# Varying a minibinder against an Enterobacter helix-turn-helix transcriptional regulator

Target sequence: MAIIDPSELVVLSKYFPGLTDNKLAIFLLFGYGLTKKEIAADLEINERTVTRALNDMVEQYGISNPDMLRVIAGNKLKLILLSYLIRR

Starting binder: SNEELEKLLEKIIEKLDEVFDALLNGGSEELVEKINELMEALREYAEKDPEYDPEKKVKLLEEMKEAAKSGKSQPEIFVEVAKIIDKYLAEQ

Computed backbone of the complex, before any changes:
Amino acid sequence: MAIIDPSELVVLSKYFPGLTDNKLAIFLLFGYGLTKKEIAADLEINERTVTRALNDMVEQYGISNPDMLRVIAGNKLKLILLSYLIRR
Amino acid sequence: SNEELEKLLEKIIEKLDEVFDALLNGGSEELVEKINELMEALREYAEKDPEYDPEKKVKLLEEMKEAAKSGKSQPEIFVEVAKIIDKYLAEQ
Repeated sequence: MAIIDPSELVVLSKYFPGLTDNKLAIFLLFGYGLTKKEIAADLEINERTVTRALNDMVEQYGISNPDMLRVIAGNKLKLILLSYLIRR
Repeated sequence: SNEELEKLLEKIIEKLDEVFDALLNGGSEELVEKINELMEALREYAEKDPEYDPEKKVKLLEEMKEAAKSGKSQPEIFVEVAKIIDKYLAEQ
């Protein structure tokens, strides 16, 4: 039913301490371009809950645009993978 | 030489940047292409550094490529990639 099962996001919690699995799901779906309405439908929550979660996450990370949260997550994963790839 | 290995390392970093650009902003076809290029860069580095073993790193990248080819949505592929990376780091 959901594009992302929030319980599968525990691996990302290492990089976003204090975010619930539902907030991480909202964050990722929004960053990949789903509308708030689409996110609400996918996760079976109301649109106001999605809006509140996005605003909370922007405040937590001190940025003006929730779309940047996806970029931050990608950059964290990139640096982690780099560290692994260059190990001898 | 150190200079040659430094250039090959810079190439790995460049190709990794391109993989993540595709993961974030591209499509599955571009992602597969950039993963292949990164694997080649790792193999080139391994030819010049006898203490570097690319085997597990290439296996990680092969799993990422399979996720990219899965037909899943971009956010699903992102989550699969994160899970793959975490799995290989946990084996340390």

All structures and changes in binding described here are computed predictions, not measurements.

## The binder's loop and helix 4

Problem: Binder D49, in the loop after helix 2, forms a salt bridge with target R88. What does D49→N do?

Solution: Predicted binding is about the same, and the starting design remains the current lead. The uncharged N49 finds no lasting partner, while binder E51 and K57 add contacts with the target's tail, perhaps covering for the bridge.

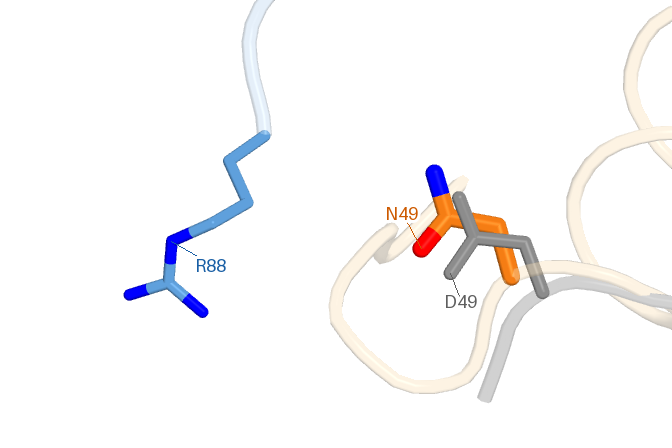
D49→N near target R88, with the old side chain gray, the new one orange and target residues blue. Only one of the repeated predictions is pictured each time, with dashes for its possible hydrogen bonds; only those that persist from model to model count as bonds in the text.

Problem: Binder F78, on helix 4, rests against target L28, Y32, A73, G74 and L77. How does F78→Y fare?

Solution: The predicted effect is positive, and this variant becomes the current lead. Y78 keeps most of that packing, reaches target L12 and hydrogen-bonds to the backbone of target A73. Tyrosine probably suits the site because its ring covers nonpolar surface while its hydroxyl finds a polar partner.

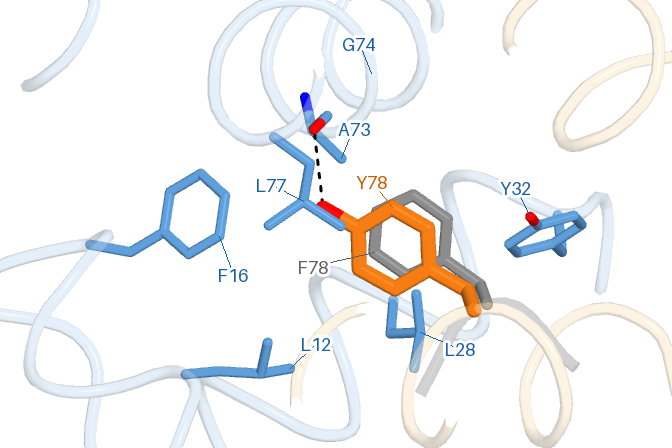
F78→Y among target L12, L28, Y32, A73 and L77.

Problem: Binder M39, on helix 2, has no stable target contact, and E51, in the loop, pairs with target R88. What follows from M39→K with E51→G?

Solution: The variant scores below the current lead. K39 also makes no lasting contact, and G51 only grazes target R88. The lost bridge, a looser loop or the new charge on helix 2 could each be responsible.

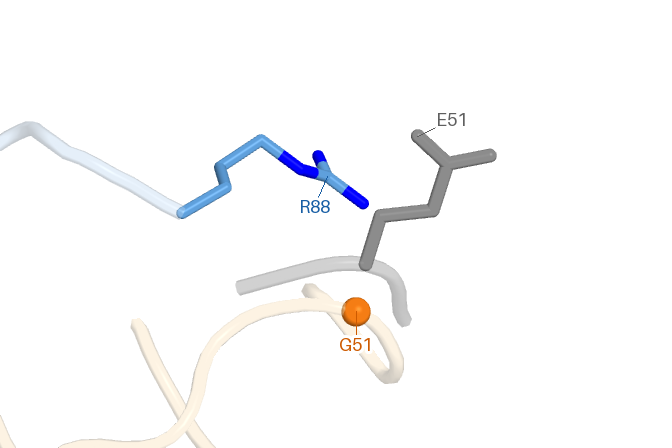
E51→G near target R88.

## The face formed by binder helices 1 and 4

Problem: Binder L24, on helix 1, touches target R70 and G74, while P75, on helix 4, lies against target I4, L28, L29 and Y32. What do L24→F and P75→R do together?

Solution: They bring a large predicted loss. F24 retains only target G74, and R75 touches target I3 and Y32. Both positions give up packing, so neither can be singled out from this variant.

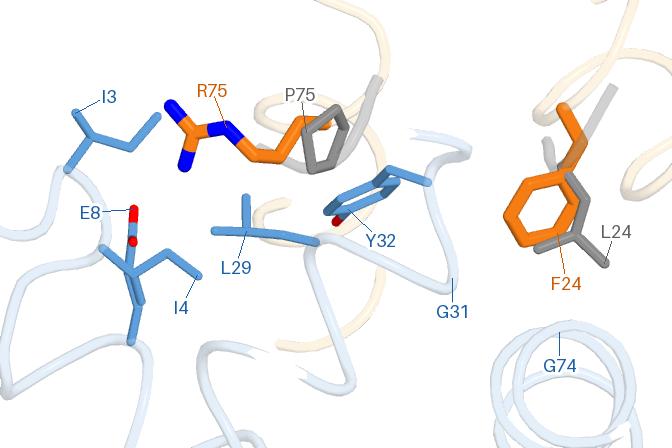
L24→F and P75→R with target I3, I4, L29, Y32 and G74.

Problem: What about P75→R alone, replacing the proline in that nonpolar patch?

Solution: This is a much poorer predicted binder than the current lead. R75 contacts target I3, Y32 and L34 and forms a salt bridge with target D42, but leaves target I4, L28 and L29. In this pose, the bridge apparently cannot repay the loss of proline's compact fit.

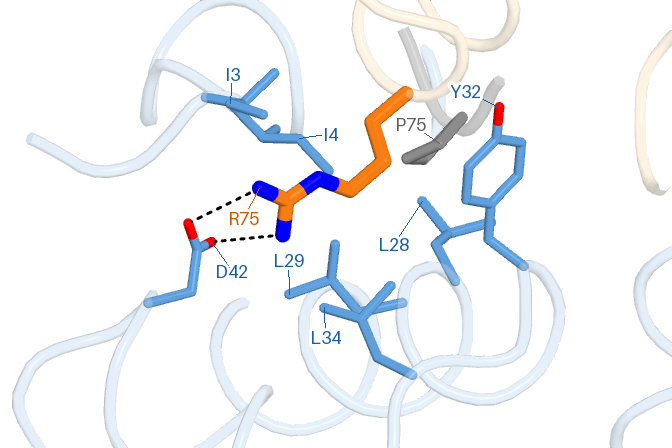
P75→R among target I3, I4, L28, L29, Y32, L34 and D42.

Problem: Binder D86, on helix 4, touches target V11, pairs with target K14 and hydrogen-bonds to target Y15. How does D86→F compare?

Solution: The predicted effect is strongly negative. F86 lies against target L12 and L77, and the polar links disappear. Those leucines suit an aromatic ring, but with the rest of the binder unchanged the trade seems costly.

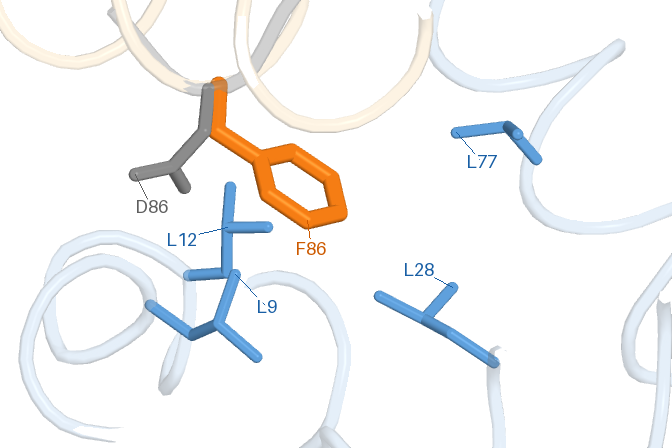
D86→F with target L9, L12, L28 and L77, the old binder overlaid on the new pose.

Problem: Binder D17, on helix 1, forms a salt bridge with target K78, and Q74, on helix 4, touches target Y32. What comes of D17→N plus Q74→K?

Solution: The pair scores far below the current lead. N17 offers target K78 only a hydrogen bond, K74 still touches target Y32, and binder L24 slips off target R70 and G74. Losing the charge pair may matter, though neither mutation is tried alone.

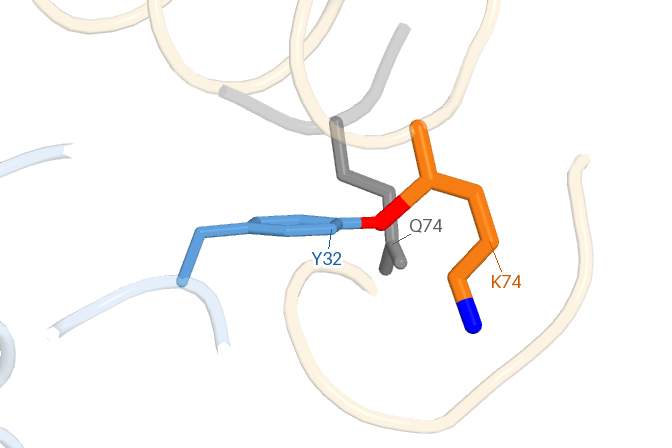
Q74→K beside target Y32.

Problem: Binder V79, on helix 4, contacts target L9. What does the extra carbon of V79→I do?

Solution: A large predicted loss results. I79 meets target I4 and L28 instead, and the end of binder helix 1 loses contacts with target Y32, R70 and G74. This pose may leave too little room for the larger side chain.

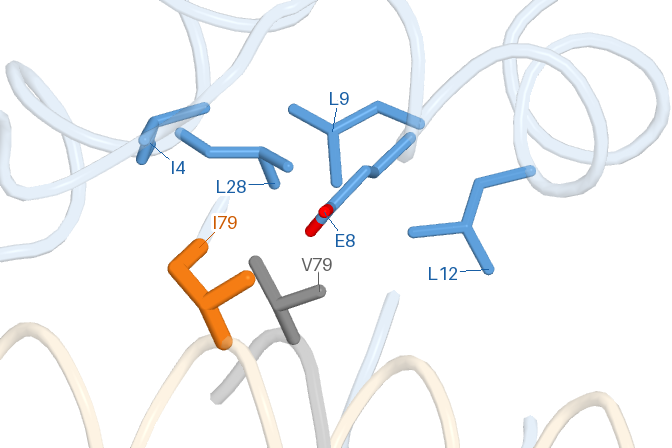
V79→I among target I4, E8, L9, L12 and L28.

Problem: Binder L89, late in helix 4, sits against target I80 and Y84. What is the effect of L89→V?

Solution: It is negative for predicted binding. V89 keeps both partners, so its contacts offer no clear explanation. Valine is shorter and less suited to a helix, which may loosen the fit.

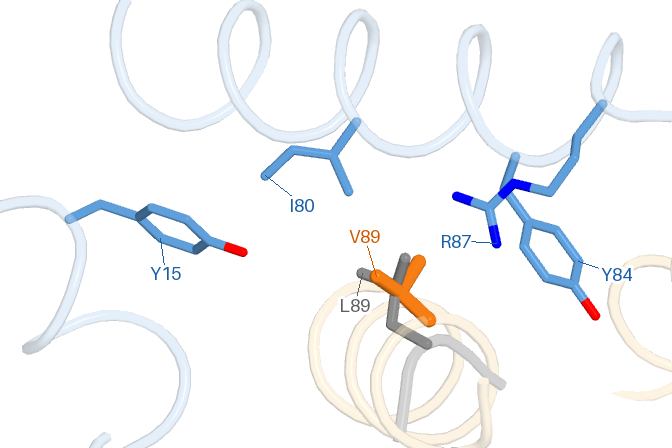
L89→V with target Y15, I80, Y84 and R87.

Problem: Binder N25, at the end of helix 1, hydrogen-bonds to target R70. How does N25→Y perform?

Solution: The variant scores below the current lead. Y25 leans on target R70 without the hydrogen bond, suggesting that a small polar partner serves this arginine better here.

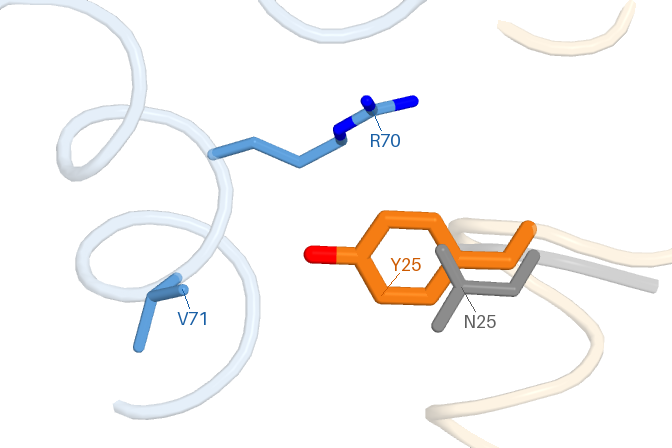
N25→Y near target R70 and V71.

Problem: The current lead still has P75 on the target's nonpolar patch and D86 bonded to target K14 and Y15. What happens when P75→R and D86→F are combined?

Solution: Together they give a predicted gain and become part of the current lead, although each alone is a large predicted loss. The binder shifts its pose. R75 now touches target L34, hydrogen-bonds to the backbone of target G33 and pairs with target E38, while F86 rests on target L12 and L77. Binder V79 and A82 settle against target Y32.

The pair probably supports a placement that neither mutation secures alone. Helix 1 loses the same contacts as with either single mutation, so those losses cannot by themselves explain the earlier outcomes.

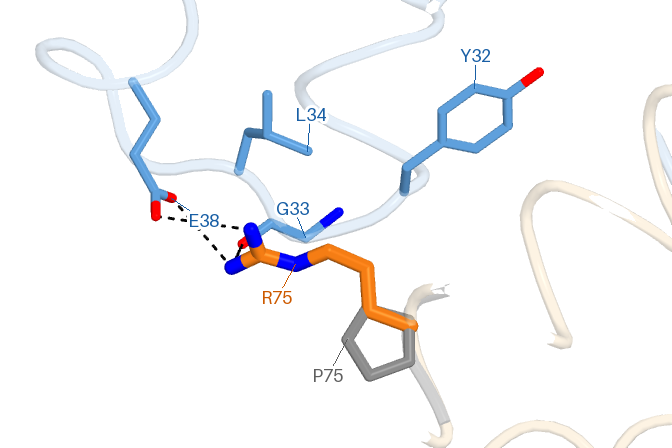
P75→R with target Y32, G33, L34 and E38, the old binder overlaid on the new pose.

## The loop and the middle of helix 4

Problem: Binder E51 still forms a salt bridge with target R88. What does E51→G do by itself?

Solution: The predicted effect is neutral, so E51 stays. G51 hardly reaches target R88, and the bridge seems dispensable, perhaps because binder D49 remains. This casts suspicion on M39→K in the earlier pair, though the pose has changed since.

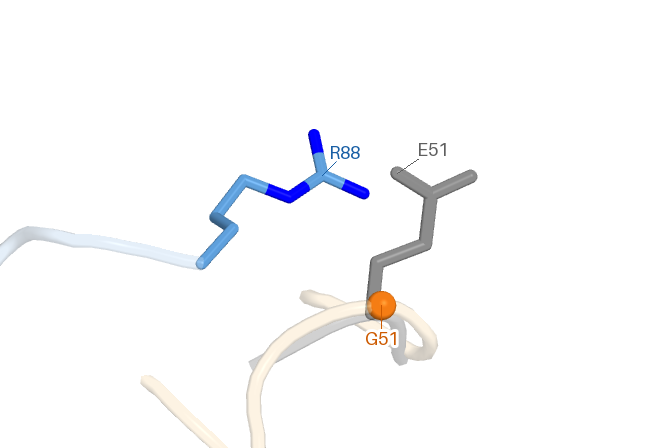
E51→G beside target R88.

Problem: Binder V79 now lies against target I3 and Y32. How does V79→I fare in this setting?

Solution: This time it yields a better predicted binder, which takes over as the current lead. I79 keeps both partners and probably fills the space between them more fully. The same mutation can have opposite effects when its neighbors differ.

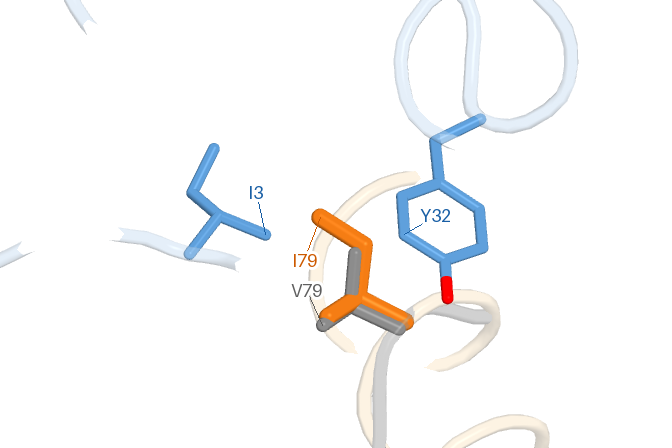
V79→I with target I3 and Y32.

Problem: Binder A82, one helical turn along, touches target Y32 and L77. What does A82→M bring?

Solution: It brings a large predicted loss. M82 has the same partners, but binder F20 and Y78 lose target L77, and binder M64 loses target L81. The longer side chain likely props the surfaces apart.

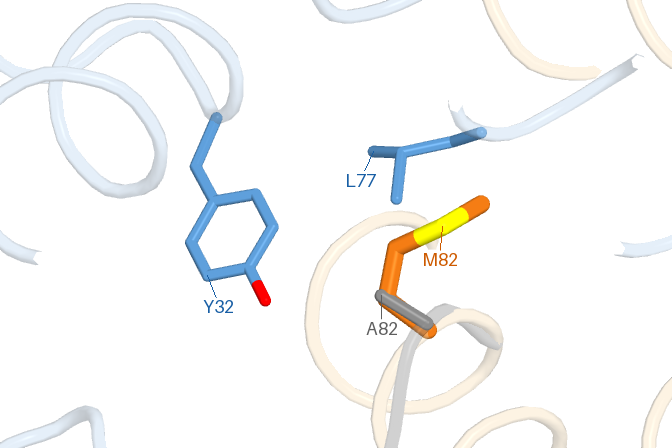
A82→M with target Y32 and L77.

## Along the target's last helix

Problem: Binder I13, on helix 1, contacts target L82, and L38, on helix 2, just brushes target L85. What follows from I13→V with L38→E?

Solution: The variant scores far below the current lead. Its placement on the target is too uncertain to read contacts from. Trimming a nonpolar contact or putting a charge near the binder's core could each do harm.

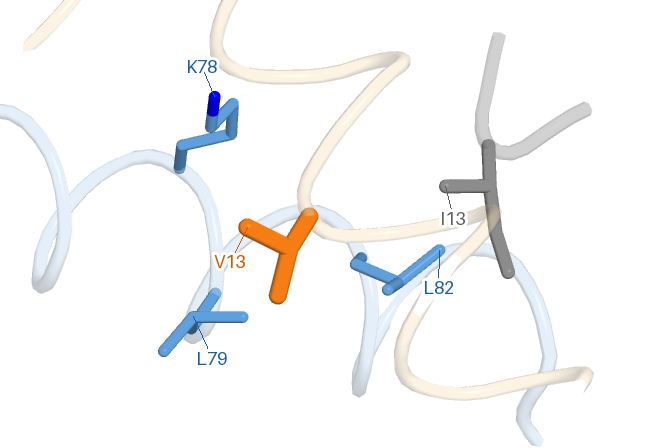
I13→V with target K78, L79 and L82, the variant overlaid on the earlier design's pose.

Problem: Binder A82 touches target Y32 and L77, and I85, also on helix 4, touches target L77 and L81. How do A82→L and I85→D fare together?

Solution: They make a poorer predicted binder. L82 keeps alanine's partners, D85 retains only target L81, and binder F20 and Y78 again lose target L77. Crowding at binder position 82 and a charge among leucines are both plausible causes.

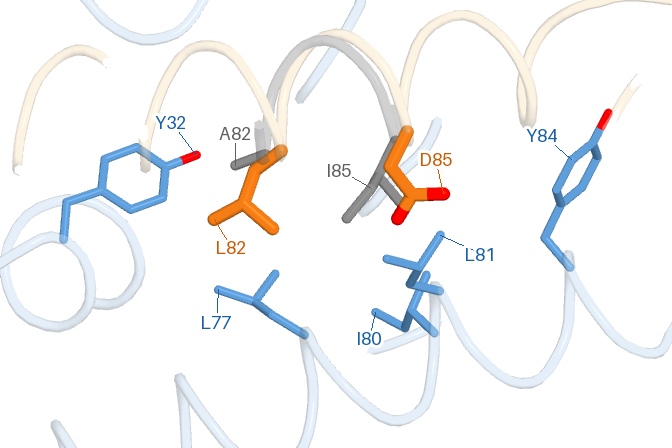
A82→L and I85→D with target Y32, L77, I80, L81 and Y84.

## Around the target's C-terminal end

Problem: Binder D49 continues to pair with target R88. What does D49→S change?

Solution: The variant scores level with the current lead, and D49 is kept. S49 makes only glancing contact with target R88. As with asparagine, this bridge at the edge of the interface appears to add little.

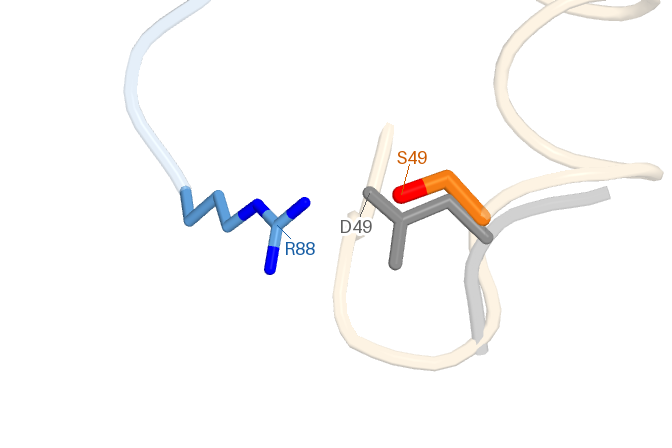
D49→S near target R88.

Problem: Binder L42, on helix 2, rests on target L85. What is the result of L42→A?

Solution: Predicted binding is essentially unchanged, so L42 stays. A42 has no lasting target contact, but binder L38 and L61 now meet target L85 and may compensate.

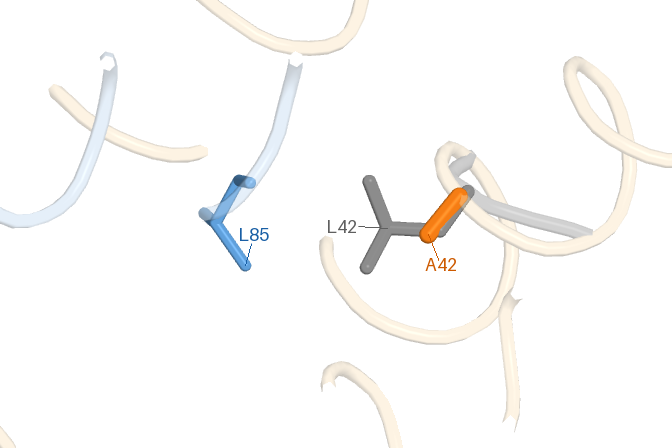
L42→A near target L85.

## What the target asks of a binder

The best design carries F78→Y, P75→R, D86→F and V79→I. It is a far better predicted binder than the start, with a confidently modelled interface.

Final sequence: SNEELEKLLEKIIEKLDEVFDALLNGGSEELVEKINELMEALREYAEKDPEYDPEKKVKLLEEMKEAAKSGKSQREIYIEVAKIIFKYLAEQ

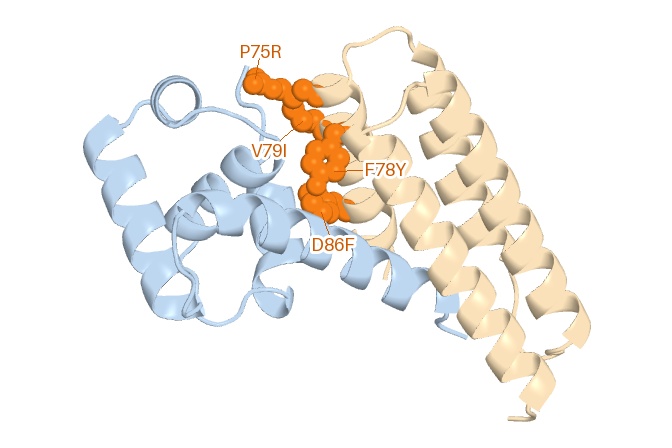
The final complex, with the target pale blue, the binder pale orange and the side chains that differ from the start as orange spheres.

The predictions favor nonpolar cover along the target's last helix, at L77, I80, L81, L82, Y84, L85 and I86. The binder supplies it with L9, I13, L16, F20, L60, M64, I85, Y88 and L89, though most of these are never varied. Binder D17 pairs with target K78 alongside.

On binder helix 4, the predictions favor tyrosine at 78 and a small residue at 82, both against target Y32 and L77. Arginine at 75, reaching target E38, and phenylalanine at 86, on target L12 and L77, are favored only together. Isoleucine at 79 helps once that pair has placed it against target I3 and Y32. Either of the binder's salt bridges to target R88 can go with little predicted cost, as can the bulk of binder L42.

The predictions argue against enlarging binder A82 or shortening binder L89 and, less firmly, against adding acidic residues near the target's leucines. Above all, they caution against assuming that a mutation's effect carries over from one pose to another.